Questions and answers on a small binder for an Imm33 immunity protein

What is the target? It is an immunity protein Imm33 domain-containing protein from Paraburkholderia, and the sequence used here may be only one domain of it. Immunity proteins typically protect bacteria from toxins.

The target's sequence: MSRENHPDDAMRTVCARFGATFAGCDMSLKVGISRNVGEGVRPIHGIRLEPEGDTCGWYIWAGEFRDDLDFFVPLHAAHLHQWAPLVVPYLGLARGWRFLITETYEDVWLDPQPPF

What does the site look like? It combines strands and loops. Ile47, Tyr59, Trp61, Phe65 and Phe72 offer a greasy, largely aromatic surface. Around it lie acidic residues, including Glu50, Glu52, Asp67, Asp68, Asp107 and Asp111, with the positively charged Arg98 among them and Pro112 and Pro115 in nearby loops.

What is the binder? It is a 63-residue minibinder with two helices joined by a loop, and helix 1 makes most of the contacts. This is the first baseline, and each new design is compared with the best one so far.

The starting binder's sequence: QREREERRKYFRRLRTSAYTPLIKLYYLYLTGKRSPEETRKLAKEYEKRIKAFLAIIDKLEAQ

A model of the two together, with the target as the first chain:
């Protein structure tokens, strides 16, 4: 057992709880995130897509998805410790995985193929 | 009651996945790989297809 406060420990625990392979997350990369996540809106959704450029592939929003060009903004994943610490343990999930969480609820699953 | 909860969770997951193409579209806009005009045009097209898919899911859940 580890006595070190390593960020990967929480991520590995979540992956194990849901039977998911641990992929990890380079916290120096960016996520797409809606501003309302930092405002305490719940539930928080996430999906991990294929990383491109300087992203780790995560898109994170709270409440209902809005089809608005400025809904998502880029954020370095390391800043999630301040913006939305609740999501950090889920960031180790692999591409294609989703989460839906609050302070008292979690659902984690491999996303089915989209219709198009 | 257990069966109803699992069925509800299943359909919720399907509905949330319907938006994945739109999320990918906004990602390409966010990274500068697609213009705002092209993104808006494609988003309207994708919204129509998503709406049609959600209507199918609604019918399936109702049976």
């Amino acid at each position: 057992m580890s006595r070190e406060n390593h960020p990967d420990d929480a991520m590995r625990t979540v992956c194990a709880r849901f039977g998911a392979t641990f992929a990890g997350c380079d916290m120096s990369l960016k996520v797409g995130i809606s501003r309302n996540v930092g405002e305490g809106v719940r539930p928080i959704h996430g999906i991990r897509l294929e990383p491109e450029g300087d992203t780790c592939g995560w898109y994170i929003w709270a409440g209902e998805f809005r089809d608005d060009l400025d809904f998502f903004v880029p954020l370095h994943a390391a800043h999630l410790h301040q913006w939305a610490p609740l999501v950090v343990p889920y960031l180790g999930l692999a591409r294609g995985w989703r989460f839906l969480i609050t302070e008292t609820y979690e659902d984690v699953w491999l996303d089915p193929q989209p219709p198009f | 009651q257990r069966e109803r909860e699992e069925r509800r969770k299943y359909f919720r997951r399907l509905r949330t996945s319907a938006y994945t193409p739109l999320i990918k579209l906004y990602y390409l806009y966010l990274t500068g790989k697609r213009s705002p005009e092209e993104t808006r045009k494609l988003a309207k097209e994708y919204e129509k297809r998503i709406k049609a898919f959600l209507a199918i899911i609604d019918k399936l859940e109702a049976q």

How far can the answers be trusted? Every structure and every outcome described here is computed, not measured, so whether any of these designs really binds is unknown.

What happens with methionine in place of Leu14? This helix 1 leucine rests against the target's Pro112.

The design ranks about level with the baseline, which stays as it is. Met14 keeps the contact with Pro112. Both side chains are greasy and similar in size, which probably explains the small effect.

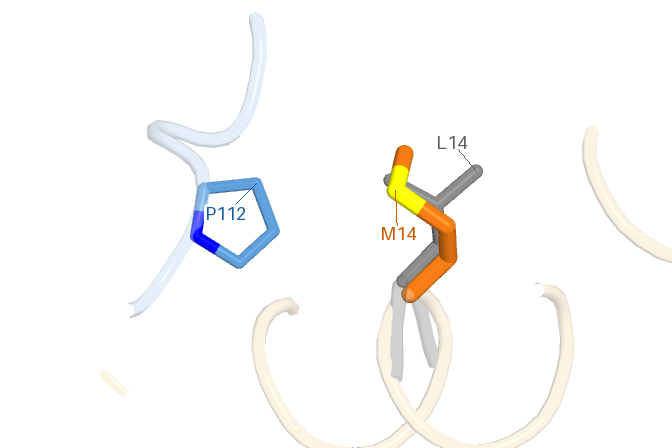
Methionine (orange) in place of the binder's Leu14 (gray), with the target's Pro112 in blue. These views use one predicted model apiece and draw its polar contacts as dashes; only those that persist from model to model count as bonds in the text.

What does leucine do in place of Arg13? The arginine, on helix 1, forms a salt bridge with the target's Asp107 and lies against Trp109.

The design ranks far worse, and the baseline is kept. The model no longer places the binder with confidence, so there are no new contacts to read. Leucine has no charge to offer Asp107, a likely part of the problem.

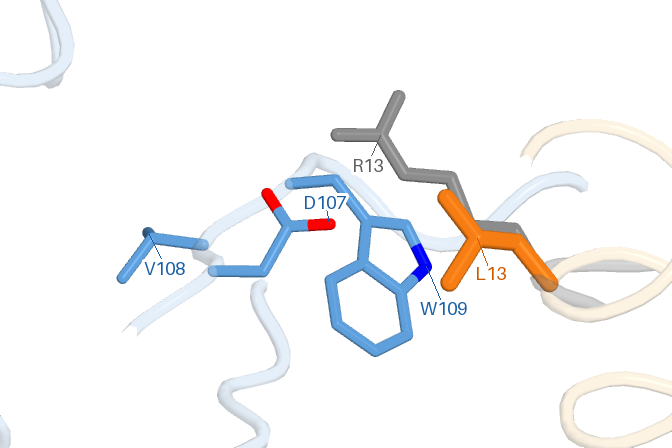
Leucine in place of the binder's Arg13, with the target's Asp107, Val108 and Trp109.

Two mutations come next: what do valine in place of Ile23 and leucine in place of Ala43 do together? Ile23 touches the target's Ile47, Tyr59, Trp61, Phe65 and Phe72, while Ala43, on helix 2, has no steady contact.

The pair outperforms the baseline in silico, and both mutations are carried forward. Val23 keeps all those contacts except Phe72, and Leu43 now reaches Asp67. Perhaps the added contact outweighs the one given up, but the two effects cannot be separated.

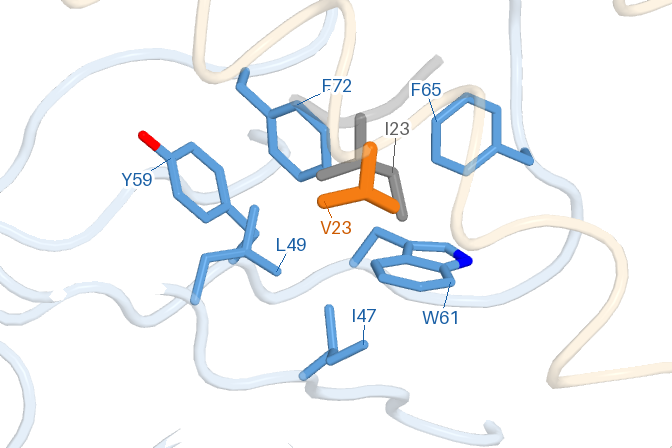
Valine in place of the binder's Ile23, with the target's Ile47, Leu49, Tyr59, Trp61, Phe65 and Phe72.

Can helix 1 take larger aromatic residues, with tyrosine in place of Ser17 and phenylalanine in place of Lys24? In the new baseline, Ser17 hydrogen-bonds to the target's Trp109 and Asp111, touches Pro112, and bonds to Gln113 through its own backbone. Lys24 hydrogen-bonds to the backbone of Pro114 and lies against Phe116.

By the model, this design is far less likely to bind, and neither mutation is kept. The binder has no reliable placement. Two bulky rings may simply not fit here, though the design doesn't show which one does the harm.

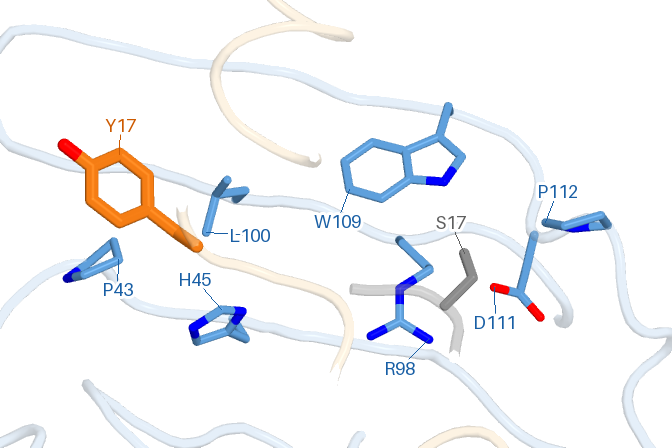
Tyrosine in place of the binder's Ser17, laid onto the earlier design's pose, with the target's Pro43, His45, Arg98, Leu100, Trp109, Asp111 and Pro112.

Would tyrosine serve in place of Arg13? The arginine still pairs with the target's Asp107 and covers Trp109.

Predicted affinity falls sharply, and the baseline stands. Again the model finds no dependable pose. Tyrosine is aromatic and can hydrogen-bond, but like leucine it lacks the positive charge, which is the likeliest common thread.

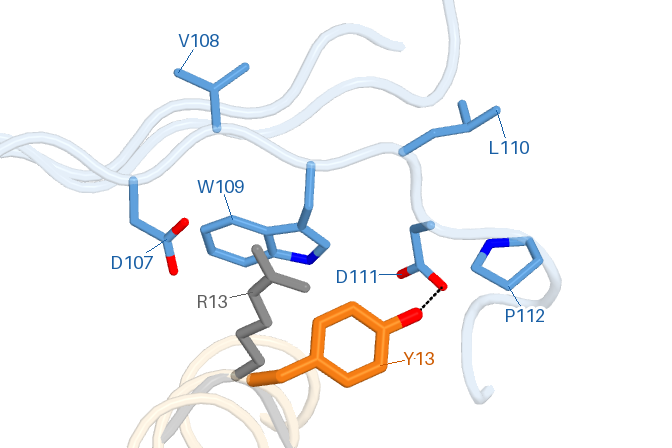
Tyrosine in place of the binder's Arg13, with the target's Asp107, Val108, Trp109, Leu110, Asp111 and Pro112.

What if glutamine stands in place of Thr20 and leucine in place of Val23? Thr20 hydrogen-bonds to the target's Arg98 and Asp111 and touches Ile47 and Gln113. Val23 meets Ile47, Tyr59, Trp61 and Phe65.

The design roughly ties with the baseline, so neither mutation is adopted. Gln20 keeps the bond to Arg98 but not the one to Asp111. Leu23 gains Leu49 and Phe72 and loses Trp61. Contacts are both won and lost, which may be why little changes overall.

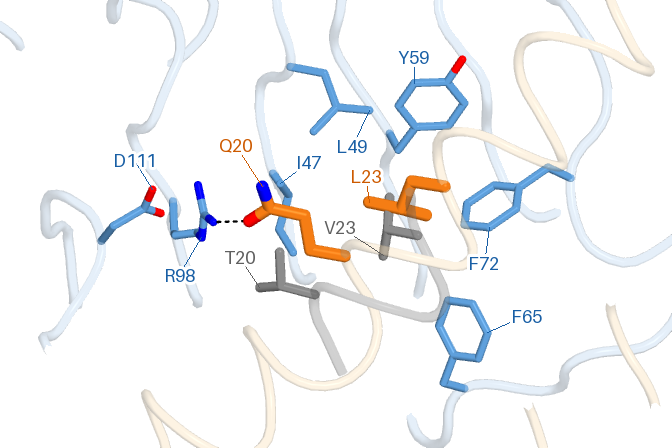
Leucine in place of the binder's Val23 and glutamine in place of Thr20, with the target's Ile47, Leu49, Tyr59, Phe65, Phe72, Arg98 and Asp111.

What does glutamate do in place of Pro36? This proline, at the start of helix 2, makes only slight contact with the target's Leu69.

The design underperforms in silico, plainly though not drastically, and Pro36 stays. Glu36 actually touches Leu69 more fully. A charged group is a poor partner for a greasy leucine, which may contribute, but the contacts alone don't settle the matter.

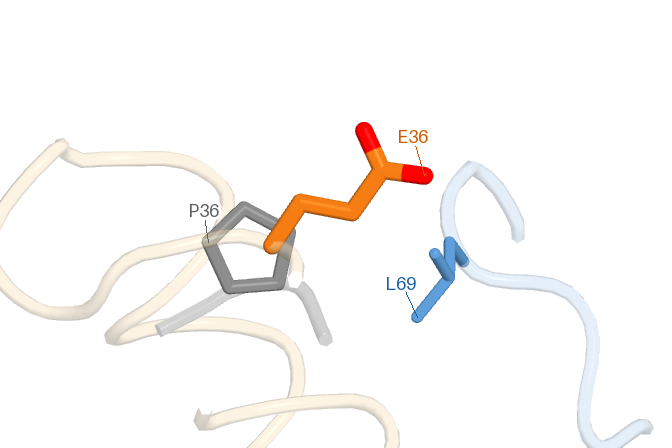
Glutamate in place of the binder's Pro36, with the target's Leu69.

How small can position 23 be, with alanine in place of Val23? The valine meets the target's Ile47, Tyr59, Trp61 and Phe65.

Very small is a poor choice in the predictions: the design ranks far worse, and Val23 remains. Ala23 touches only Tyr59. It is greasy but short, so it probably leaves much of this surface uncovered.

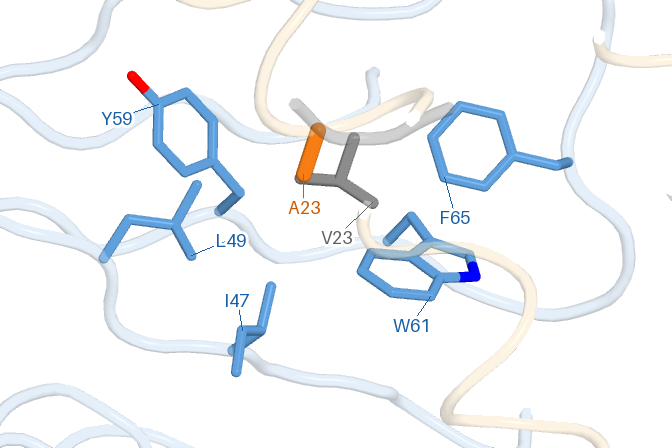
Alanine in place of the binder's Val23, with the target's Ile47, Leu49, Tyr59, Trp61 and Phe65.

What about glutamate in place of Ser17? The serine hydrogen-bonds to the target's Trp109 and Asp111, touches Pro112, and uses its backbone to bond to Gln113.

This design is more likely to bind, by the model, and becomes the baseline with Glu17 in place. Glu17 keeps the bond to Trp109 and now lies along Arg98, although it also sits near Asp111, a like charge. Its longer side chain probably helps by covering Arg98, which serine didn't reach.

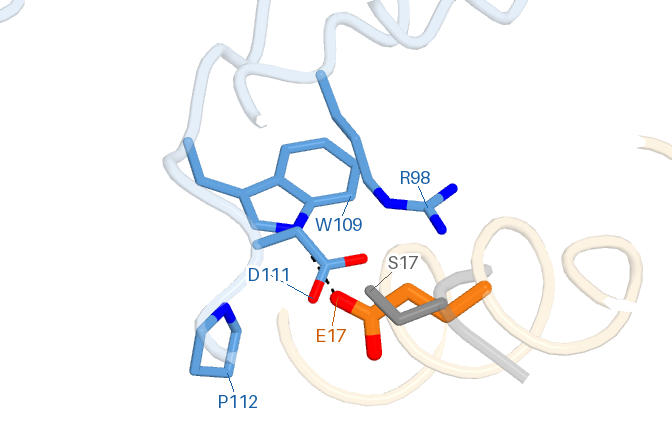
Glutamate in place of the binder's Ser17, with the target's Arg98, Trp109, Asp111 and Pro112.

Can charges be rearranged, with aspartate in place of Thr20 and glutamate in place of Lys44? Thr20 hydrogen-bonds to the target's Arg98 and touches Pro115. Lys44, on helix 2, forms a salt bridge with Asp67.

The outcome is close to a draw, and the baseline keeps Thr20 and Lys44. Asp20 forms a salt bridge with Arg98 but lies near the like-charged Asp111, while Glu44 has no steady contact. A charge pair gained and another lost may roughly cancel.

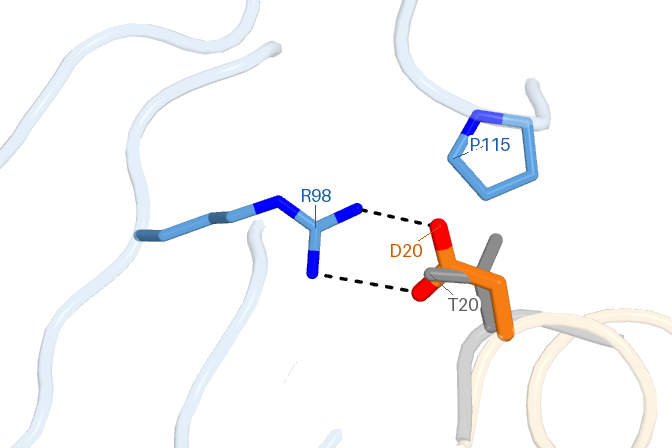
Aspartate in place of the binder's Thr20, with the target's Arg98 and Pro115.

What follows from histidine in place of Arg12 together with arginine in place of Leu30? Arg12 hydrogen-bonds to the target's Tyr105 and touches Leu100. Leu30, near the end of helix 1, makes slight contact with Tyr59, Phe72 and Pro74.

Predicted affinity drops heavily, and both mutations are left out. His12 keeps only Leu100, and Arg30 makes slight contact with Phe72, Val73 and Pro74. Placing a charge beside greasy residues is a plausible cost, but the blame can't be divided between the two.

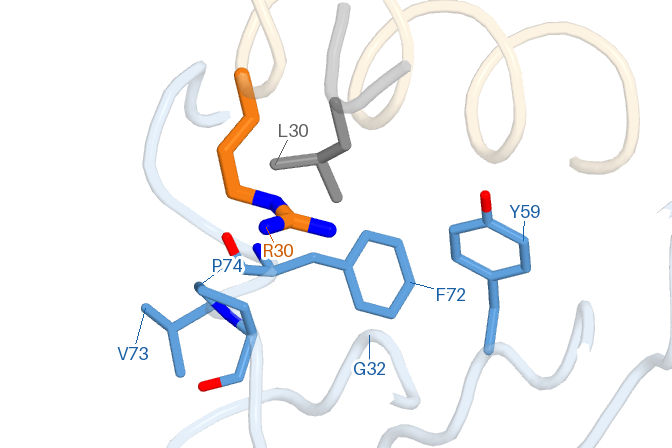
Arginine in place of the binder's Leu30, with the target's Gly32, Tyr59, Phe72, Val73 and Pro74.

Does leucine in place of Arg13 fare differently now that the baseline has changed? The arginine still holds the target's Asp107 and Trp109.

It does not: the design again ranks far worse, with no trustworthy placement, and Arg13 is retained. The missing positive charge beside Asp107 remains the simplest explanation.

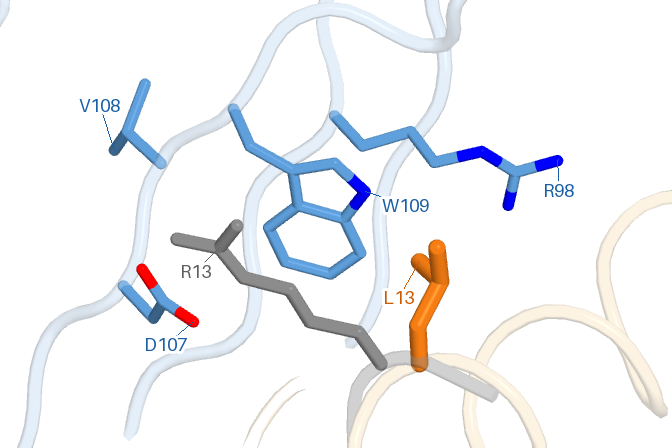
Leucine in place of the binder's Arg13, laid onto the earlier design's pose, with the target's Arg98, Asp107, Val108 and Trp109.

How do arginine in place of Leu22 and threonine in place of Val23 behave? Leu22 touches the target's Phe65, while Val23 meets Tyr59, Trp61 and Phe65.

The pair underperforms by a wide margin in silico, so the baseline is unchanged. Arg22 still lies against Phe65, but Thr23 is left with Tyr59 alone. Threonine is about valine's size but more polar, which probably suits this greasy patch less well. Arg22 may also play a part.

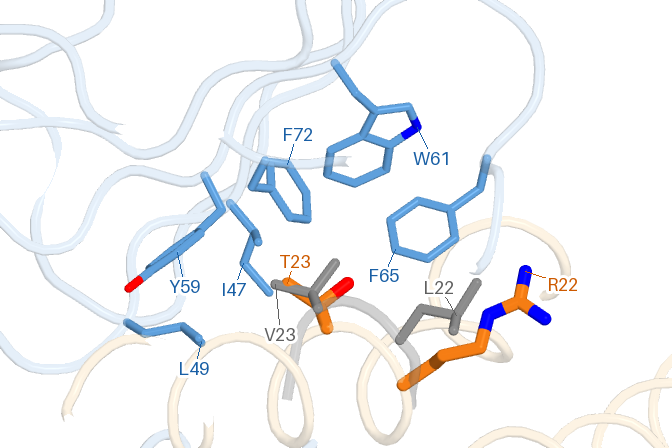
Threonine in place of the binder's Val23 and arginine in place of Leu22, with the target's Ile47, Leu49, Tyr59, Trp61, Phe65 and Phe72.

Are two of the binder's acids needed, or will leucine in place of Glu17 and alanine in place of Glu47 do? Glu17 lies along the target's Arg98 and hydrogen-bonds to Trp109, with Asp111 close by. Glu47, on helix 2, touches Asp67 despite the like charge.

The ranking hardly moves, and both glutamates stay in the baseline. Leu17 still covers Arg98 but loses the bond to Trp109. Ala47 touches Phe65 and Asp67. Relief from like charges may offset the lost bond.

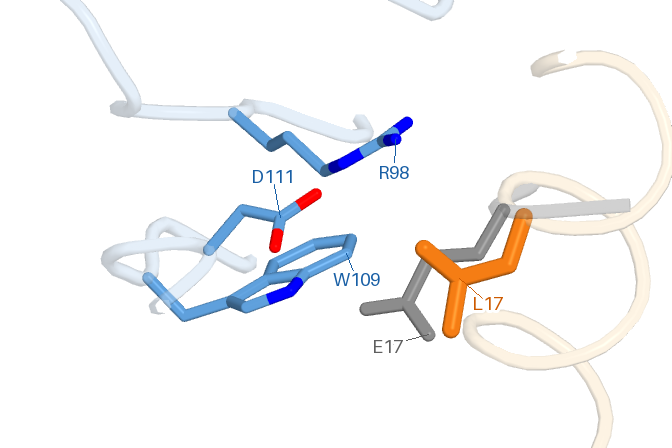
Leucine in place of the binder's Glu17, with the target's Arg98, Trp109 and Asp111.

What do serine in place of Thr16 and lysine in place of Tyr27 bring? Thr16 hydrogen-bonds to the target's His45 and touches His45, Trp61 and Trp109. Tyr27 touches Leu49, Tyr59 and Phe116, and its side chain bonds to the backbone of Glu50.

The design ranks better than the baseline, and both mutations are carried forward. Ser16 keeps the His45 bond and adds one from its backbone to Arg98. Lys27 keeps the Glu50 bond and forms a salt bridge with Glu52. That opposite-charge pairing is a likely benefit, but the two mutations aren't tested apart.

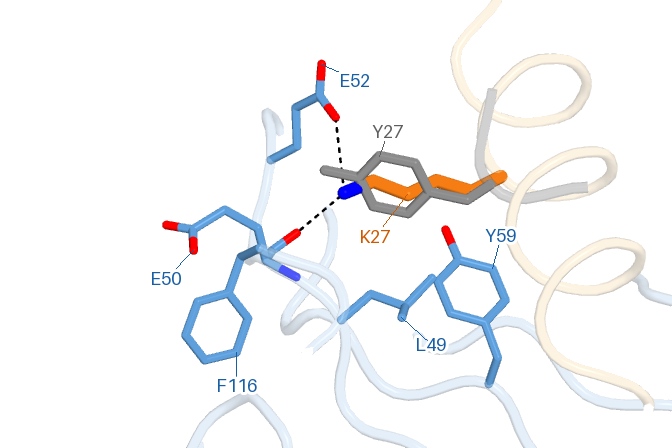
Lysine in place of the binder's Tyr27, with the target's Leu49, Glu50, Glu52, Tyr59 and Phe116.

How much rests on Tyr26, if asparagine takes its place? The tyrosine touches the target's Phe65, Asp68, Leu69, Phe71 and Phe72, and its side chain bonds to the backbone of Arg66 and Asp68.

Little, according to the model: the design stays about even with the baseline, which keeps Tyr26. Asn26 touches only Phe72. The contacts don't explain why so large a loss costs so little.

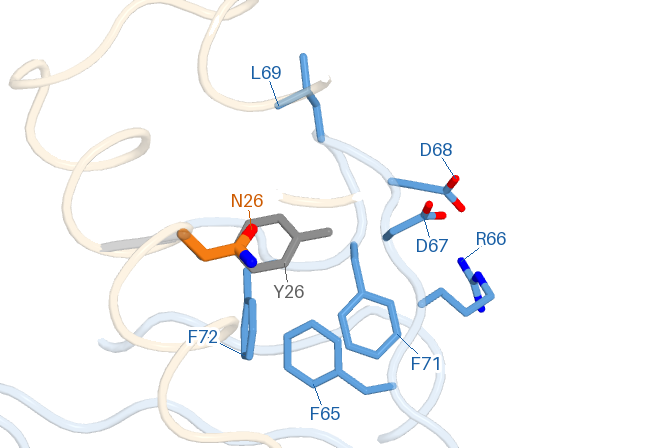
Asparagine in place of the binder's Tyr26, with the target's Phe65, Arg66, Asp67, Asp68, Leu69, Phe71 and Phe72.

What about lysine in place of Arg12 and leucine in place of Glu47? Arg12 hydrogen-bonds to the target's Tyr105 and touches Leu100. Glu47 lies against Asp67, its like charge.

There is no real change in rank, and neither mutation is kept. Lys12 holds on to Leu100 but loses Tyr105, while Leu47 touches Arg66 and Asp67. Removing a like charge may make up for the lost hydrogen bond.

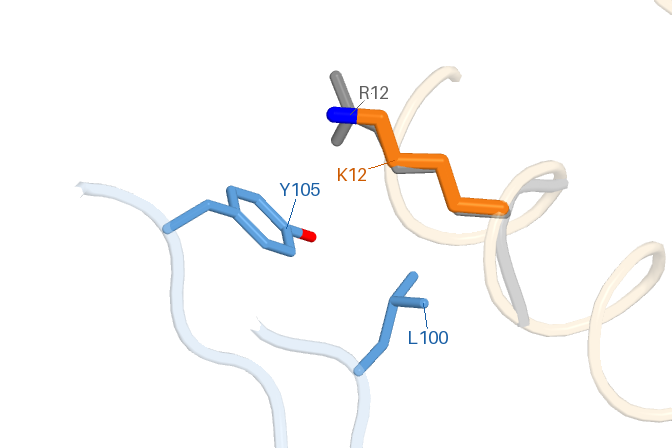
Lysine in place of the binder's Arg12, with the target's Leu100 and Tyr105.

Finally, what do tryptophan in place of Lys27 and asparagine in place of Leu43 do? Lys27 pairs with the target's Glu52, bonds to the backbone of Glu50, and touches Leu49 and Tyr59. Leu43 touches Asp67 and Leu69.

By the model, the design is far less likely to bind, and the baseline stands. Trp27 touches Leu49, Glu50, Glu52 and Tyr59 but forms neither the salt bridge nor the hydrogen bond, and Asn43 loses Leu69. An uncharged ring can't replace lysine's charge beside Glu52, a probable factor, though Asn43 may share the blame.

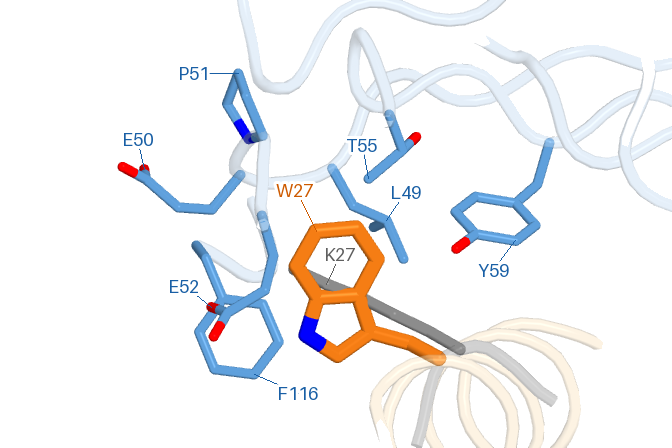
Tryptophan in place of the binder's Lys27, with the target's Leu49, Glu50, Pro51, Glu52, Thr55, Tyr59 and Phe116.

Which design is best overall? It is the last baseline, carrying Ser16, Glu17, Val23, Lys27 and Leu43. It ranks far better than the starting binder, and its predicted interface is confident.

The best design's sequence: QREREERRKYFRRLRSEAYTPLVKLYKLYLTGKRSPEETRKLLKEYEKRIKAFLAIIDKLEAQ

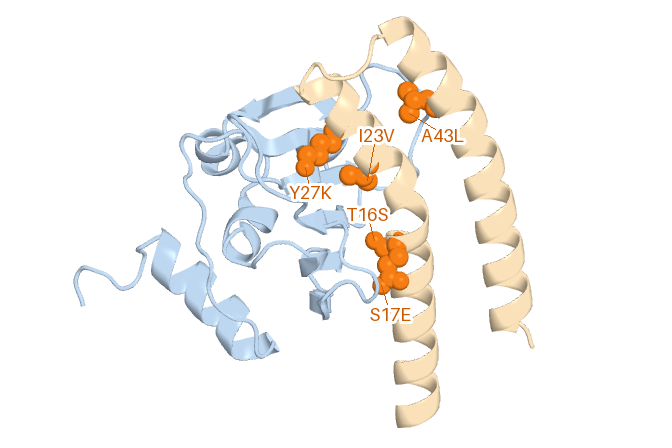
The whole final complex, with the target in pale blue, the binder in pale orange, and the side chains that differ from the start as orange spheres.

What, then, does this target want from a binder? The predictions favor arginine at position 13, where it meets Asp107 and Trp109; leucine and tyrosine both fail there. At position 23 they favor a mid-sized greasy side chain against Tyr59, Trp61 and Phe65. Valine serves well and leucine appears tolerated, while alanine is too small and threonine, tested alongside Arg22, does poorly.

At position 17, a side chain long enough to cover Arg98 seems to help. Glutamate improves on serine, and leucine holds level in a paired test, so the charge itself may not be essential. At position 27, lysine suits the acidic Glu52, and at position 43 leucine looks useful, but both rest on paired mutations.

Where is there freedom, and what is best avoided? Methionine is tolerated at 14 and asparagine at 26, while paired tests suggest some latitude at 12, 20 and 47. The predictions disfavor losing the positive charge at 13, shrinking position 23, and glutamate at 36. They also speak, less specifically, against pairing large aromatics at 17 and 24, or histidine at 12 with arginine at 30.